Side-chain swaps in a minibinder against a NisI/SpaI family immunity lipoprotein

The starting design is a 71-residue minibinder that sets a strand and a long helix against a NisI/SpaI family lantibiotic immunity lipoprotein from Bacillaceae, possibly a single domain of it. All structures here are modeled, and every effect on binding is a prediction drawn from them, not a measurement.

Target: MKIDRKLPKYELNKDNLQEIYYQGRTYMIQASKVDRHQLNKPIGKVAETITIDEHHQILSKKELRKIEVIPDQTDEKRTHLNFGWVYSIKDVNPDEEVAVTVNHQFLIAKRK

Starting design: MKIYRYEVGGNELKVIYLVDDNGFPYLRFKLKPYKKLDKKTLKEIQKIVDKVFDAIDDAQEEYLLRRNLNQ

Predicted starting complex, target first:
């Protein structure tokens, strides 16, 4: 808990959820995964949850609070993307490549 | 799935507590308007929704922190 508060914030691009920014560096999140043992200690955090509807639209907090004034119908499916900590990768320069937690996976993020 | 029901001005507000495949907790809010919804009733319903939504924000934050610490 105390370590999380000290972690620098990597900014998520709300218009392109594959992009994170830190100190003028842009990283593109890849589909490529790494295992936890390939990672050092965390060096940063994105710390955001993005909710996407079935139409691939990002739902704002206002939309998530929306009261549905209709009978119970089939609910539209929602996908939650939980962006967590950012890690340096063993033997890799973090200015060029990092790993980011998305849900339960560590995904490689490469400098653009 | 858990459903919490509130009666407000003769209408039923359902607060639906859900957990996704990752274990992430979230809510949905549904209203059955059995009676005409005046401004007072709508404000009261909105207060309940806002309070419950703020509470889930805390639970979501705790879930994410625990997951990060356990990795």
């Amino acid at each position: 808990m105390k370590i999380d508060r000290k972690l620098p914030k990597y900014e998520l691009n709300k218009d392109n959820l594959q992009e994170i920014y830190y100190q003028g560096r842009t990283y593109m999140i890849q589909a490529s995964k790494v295992d936890r043992h390939q990672l050092n200690k965390p060096i940063g955090k994105v710390a955001e949850t993005i909710t996407i509807d079935e139409h691939h639209q990002i739902l704002s907090k206002k939309e998530l609070r929306k009261i549905e004034v209709i009978p119970d119908q089939t609910d539209e499916k929602r996908t939650h993307l939980n962006f967590g900590w950012v890690y340096s990768i063993k033997d890799v320069n973090p200015d060029e490549e990092v790993a980011v937690t998305v849900n339960h996976q560590f995904l490689i993020a490469k400098r653009k | 799935m858990k459903i919490y029901r509130y009666e407000v001005g003769g209408n039923e507000l359902k607060v639906i507590y859900l957990v996704d495949d990752n274990g992430f907790p979230y809510l949905r809010f549904k209203l059955k308007p059995y009676k005409k919804l005046d401004k007072k009733t709508l404000k009261e319903i909105q207060k309940i929704v806002d309070k419950v939504f703020d509470a889930i924000d805390d639970a979501q934050e705790e879930y994410l922190l625990r997951r990060n610490l356990n990795q």

The binder's third strand pairs with a target loop, F29 and L31 making backbone hydrogen bonds to target E68. Binder D20, F24 and Y26 gather around target H80. The helix runs past target I67, R65 and K61 and ends near target W85.

1. F29D is predicted to impair binding severely. Binder F29 lies against target R65 and I67 while pairing with the target backbone, and with aspartate the complex cannot be modeled with confidence. A small charged group is probably a poor substitute for a ring covering nonpolar surface.

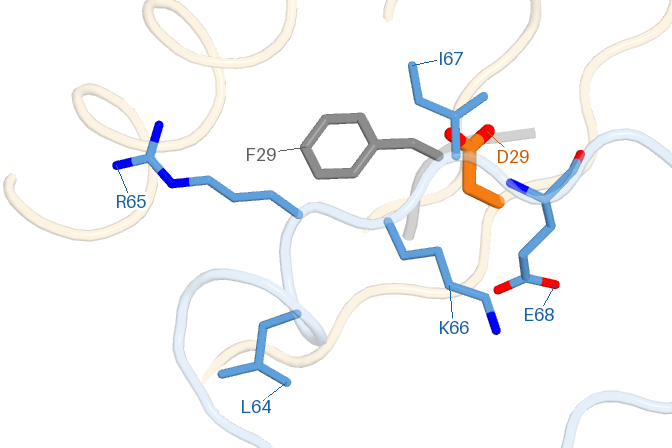
F29D laid onto the earlier design's pose beside target L64 through E68, with the old side chain gray, the new one orange and target residues blue. In every panel, a dashed line is a polar contact in that particular model; the text follows the consensus of the predictions, so the two can differ.

2. R67S is predicted to be neutral. The arginine touches target N82, N103 and H104 and hydrogen-bonds to the N103 backbone, whereas serine reaches only H104. New polar contacts elsewhere, including one from binder D20 to target H80, may compensate. The starting design stays.

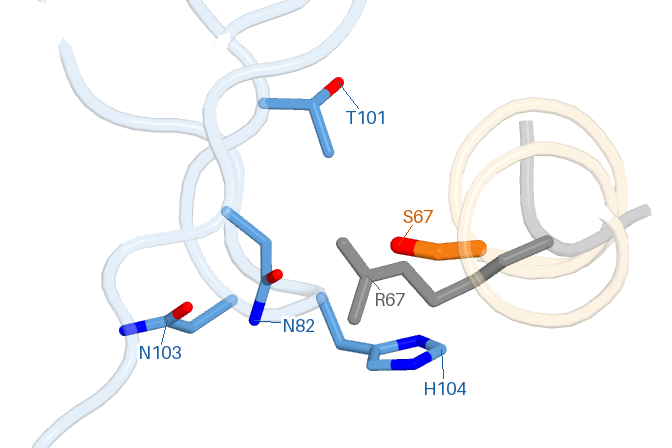
R67S with target N82, T101, N103 and H104.

3. E62V leaves computed binding about level. The glutamate only grazes target M1, and valine has no lasting contact, so this helix position seems to contribute little.

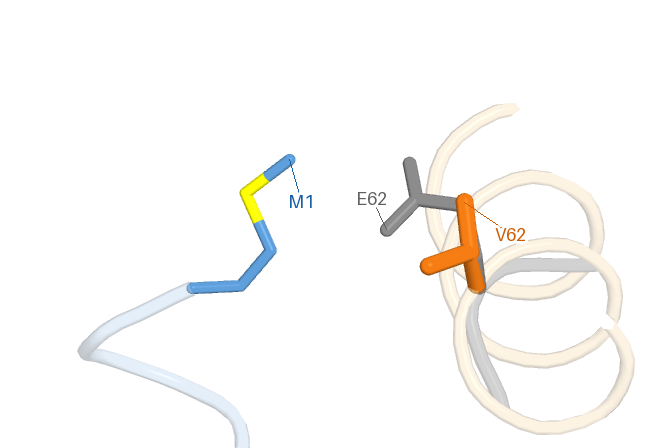
E62V with target M1.

4. D50Y is predicted to weaken binding. Binder D50 forms a salt bridge with target R65, and the tyrosine variant has no reliable placement on the target. Losing the negative charge opposite the arginine is a plausible cause.

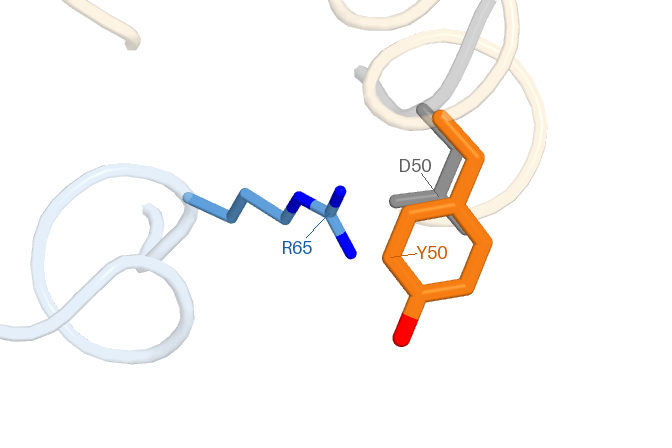
D50Y with target R65.

5. F24Y makes a poorer predicted binder. The phenylalanine nestles against target T49, H80 and N82, and adding a hydroxyl leaves the modeled complex uncertain. The site may lack room or a hydrogen-bond partner for that group.

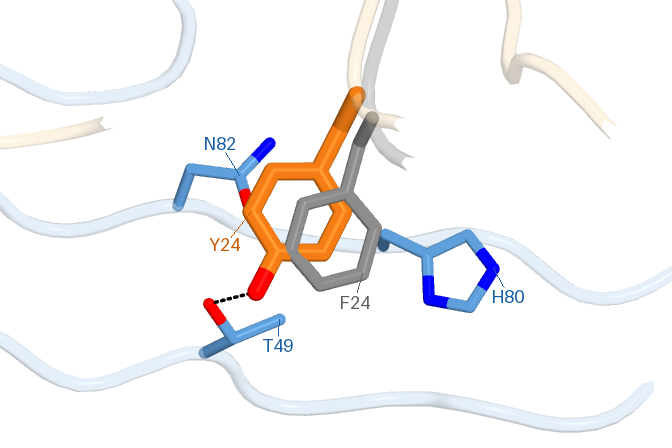
F24Y with target T49, H80 and N82.

6. With L13S, computed binding goes down sharply. Binder L13, on the second strand, only brushes target I67, yet the serine variant yields no trustworthy complex. So light a contact does not explain the loss; the leucine may help hold the binder's own fold together.

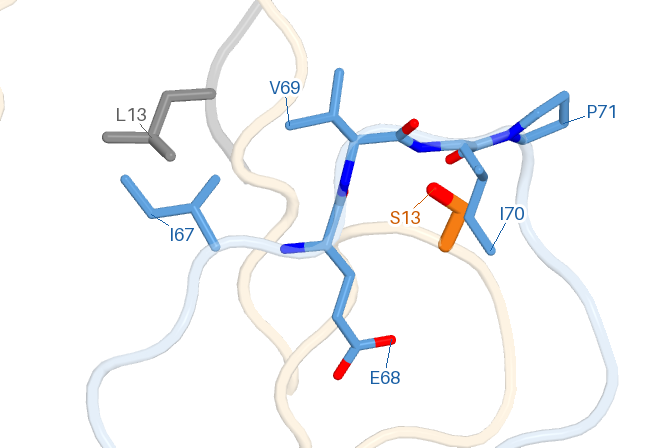
L13S laid onto the earlier design's pose, with target I67 through P71.

7. N68E is predicted to improve binding. Near the end of the binder's helix, the asparagine simply rests on target W85. Glutamate keeps that contact, reaches target T101, and hydrogen-bonds to the W85 backbone and to target Y87 and T101. Its extra length and carboxylate appear to suit this cluster of donors. Binder L65 also settles against W85, and binder D20 gains a hydrogen bond to target H80. This becomes the best design so far.

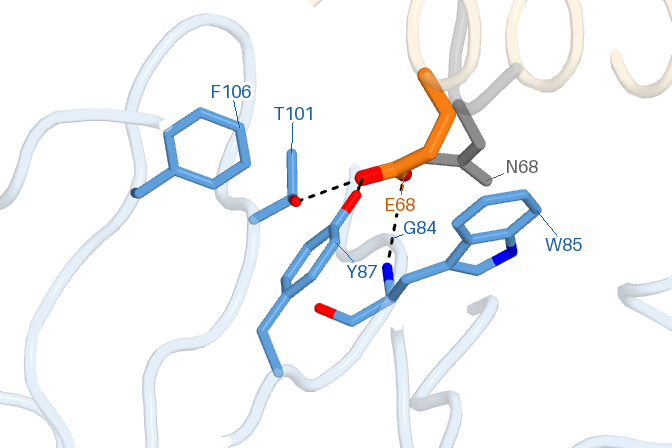
N68E with target G84, W85, Y87, T101 and F106.

8. Q46Y has no clear effect on predicted binding. The glutamine skims target R65 and I67, while tyrosine leans more fully on I67. Binder K30 meanwhile loses contact with target E68, and the swap is not kept.

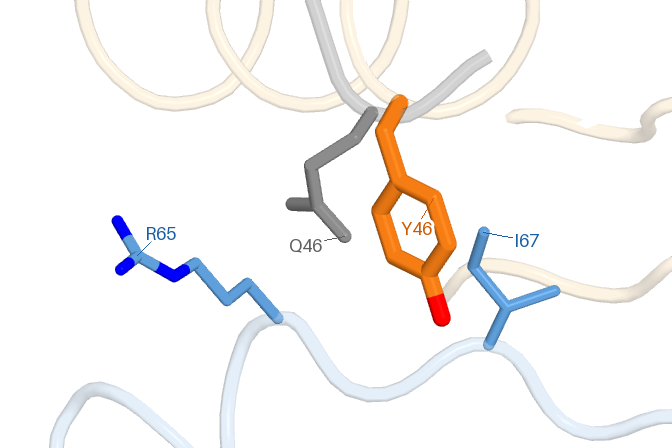
Q46Y with target R65 and I67.

9. L69R is predicted to be neutral. The leucine sits against target W85, but arginine hardly reaches it, and binder L65 also leaves that ring. These nonpolar contacts seem dispensable, though leucine stays.

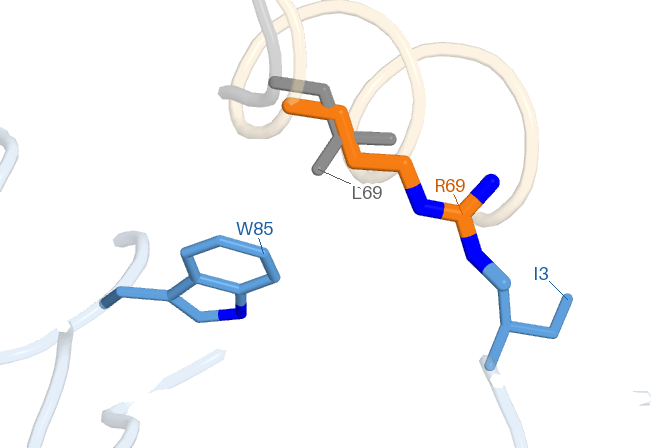
L69R with target I3 and W85.

10. D57E is predicted to strengthen binding. Both acids form a salt bridge with target K61, so the contacts at this step do not explain the gain. Glutamate may reach the lysine more comfortably, and it generally favors a helix more than aspartate does. It joins N68E in the best design so far.

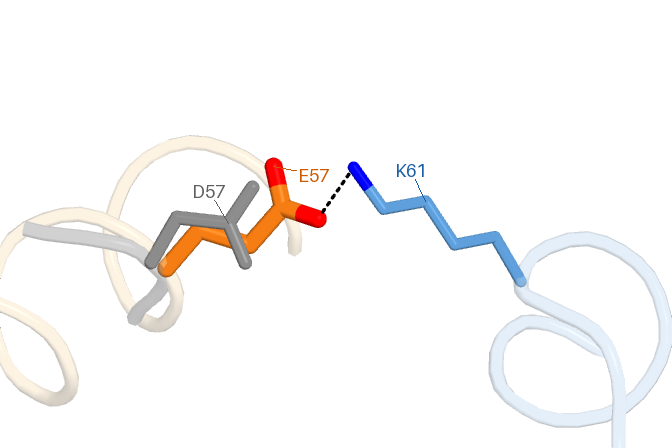
D57E with target K61.

11. D20G is predicted to be strongly deleterious. Glycine gives up the hydrogen bond from the binder's second strand to target H80, and nearby binder N22 loses side-chain contact with target H104. A new salt bridge from binder R28 to target D75 does not make up for it. The aspartate may position this part of the binder.

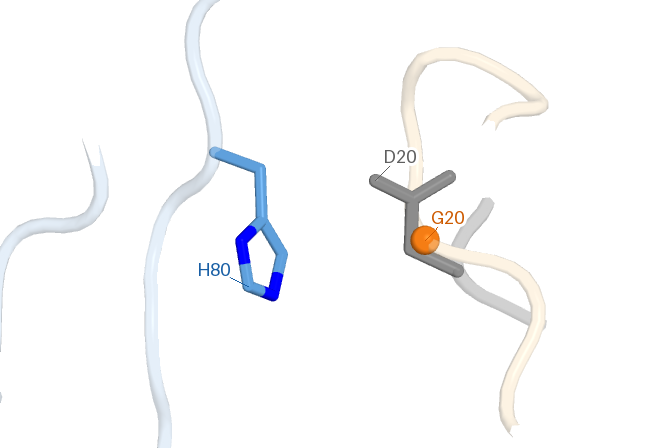
D20G with target H80.

12. With I45M, computed binding goes up. Either helix residue makes only marginal contact with target I67, and the differences lie around it. Binder L13 now rests on I67, and binder Q46 and D50 gain hydrogen bonds to target R65, while binder L31 and P33 lose contact with target I67 and V69, respectively. Methionine may let the helix and sheet settle differently against the loop. The swap is carried forward with N68E and D57E.

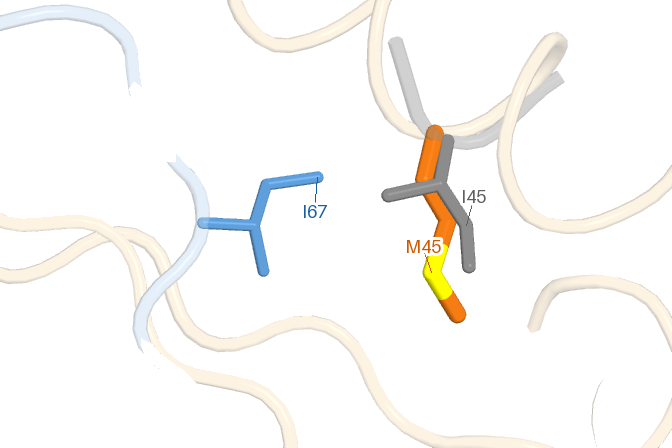
I45M with target I67.

13. L65I leaves predicted binding much the same. The leucine lies against target W85, whereas isoleucine meets target M1 and D4, and binder R67 slips from target N82 and N103. The helix end seems to tolerate either arrangement, and leucine is retained.

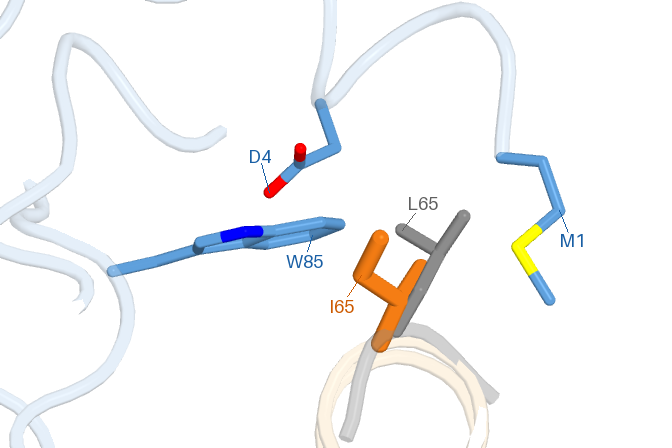
L65I with target M1, D4 and W85.

14. R67K makes neither a better nor a poorer predicted binder. The arginine by now hydrogen-bonds to target N82 and H104. Lysine merely touches H104, and binder N22 loses its hold on that histidine. Arginine stays, but as with serine, its contacts appear to matter less than they suggest.

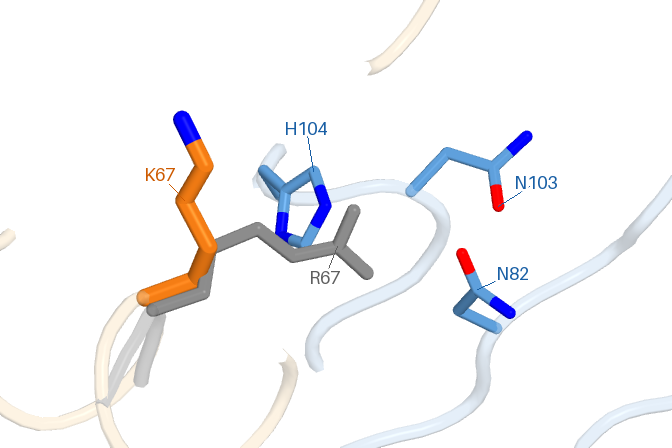
R67K with target N82, N103 and H104.

15. K32R is predicted to be neutral. The lysine, on the binder's third strand, has no persistent partner on the target, while arginine forms a salt bridge with target D72. A peripheral ion pair may gain little over contact with water, and the swap is not adopted.

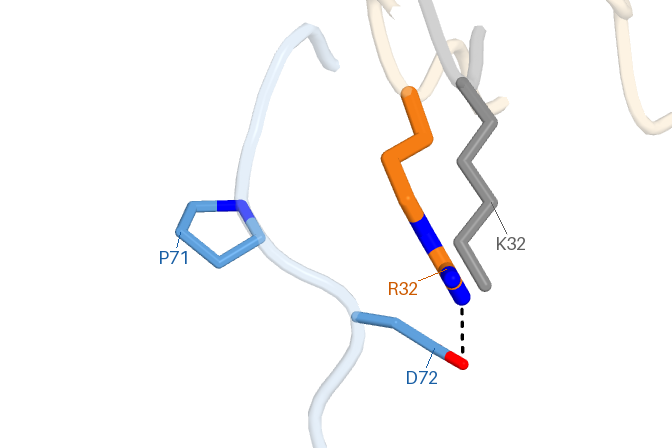
K32R with target P71 and D72.

16. D50L is predicted to impair binding. Leucine still touches target R65 but loses the aspartate's salt bridge and backbone hydrogen bond. Binder Q46 and D54 lose their polar links to R65 too. Together with D50Y, this suggests that the arginine needs an acidic partner here.

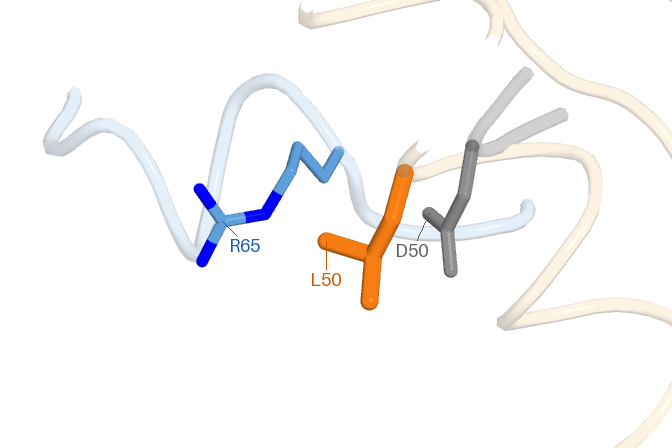
D50L with target R65.

17. D20L sends computed binding far down. Leucine contacts target H80 but cannot hydrogen-bond to it, and the binder shifts. Despite new hydrogen bonds elsewhere, binder N22 leaves target H104 and binder L13 leaves target I67. Since glycine also fares badly, the aspartate's polar group probably matters more than its bulk.

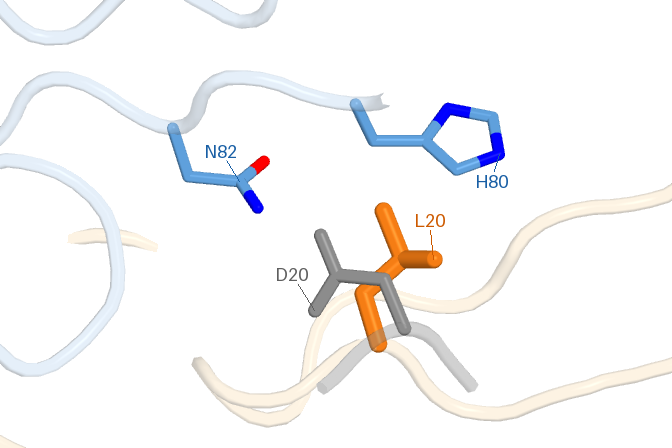
D20L, with the old binder laid onto the new pose, beside target H80 and N82.

18. V49D is predicted to weaken binding greatly. The valine, in the binder's helix, lies against target R65 and I67. Aspartate gains a salt bridge with R65 but gives up I67, while binder L13 loses I67 and binder F29 and Q46 lose R65. The charge probably disrupts a nonpolar cluster that is worth more than the ion pair.

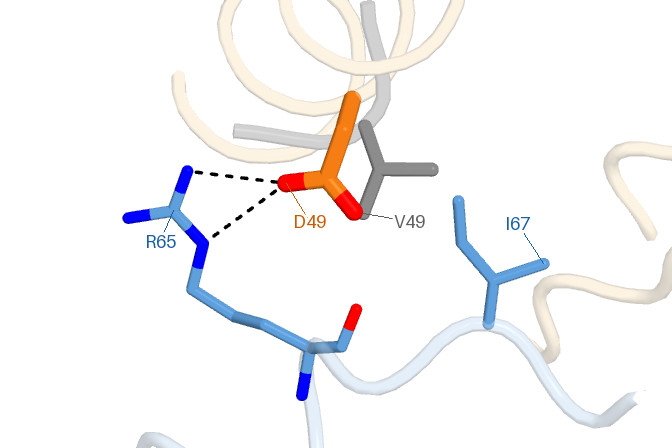
V49D with target R65 and I67.

The best design overall carries I45M/D57E/N68E. It is a far better predicted binder than the start, and its interface is modeled with confidence.

Final design: MKIYRYEVGGNELKVIYLVDDNGFPYLRFKLKPYKKLDKKTLKEMQKIVDKVFDAIEDAQEEYLLRRELNQ

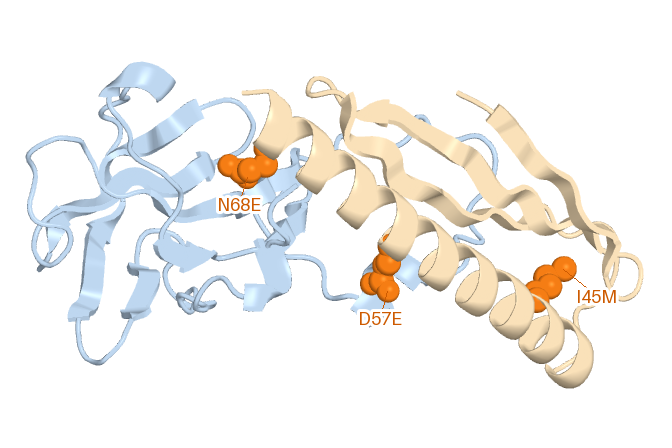
The whole final complex, with the target pale blue, the binder pale orange and the side chains that differ from the start as orange spheres.

The predictions favor a strand paired with the backbone of target E68 and a nonpolar cluster around target I67, built from binder F29, V49 and L13, with methionine at nearby position 45. Avoid aspartate at 29 or 49 and serine at 13.

Next to that cluster, they favor acids facing the target's basic helix: binder D50 for target R65, and glutamate at 57, which reaches both K61 and R65 in the final model. Around target H80, keep a hydrogen-bonding aspartate at binder position 20 and phenylalanine, without a hydroxyl, at 24. Avoid giving up the acid at 20 or 50. At the helix end, glutamate at binder position 68 suits the donors of target W85, Y87 and T101.

Binder positions 32, 46, 62, 65, 67 and 69 tolerate the swaps tried, with no clear predicted gain. An added salt bridge alone is no reason to expect stronger binding, least of all where it costs nonpolar contact with target I67.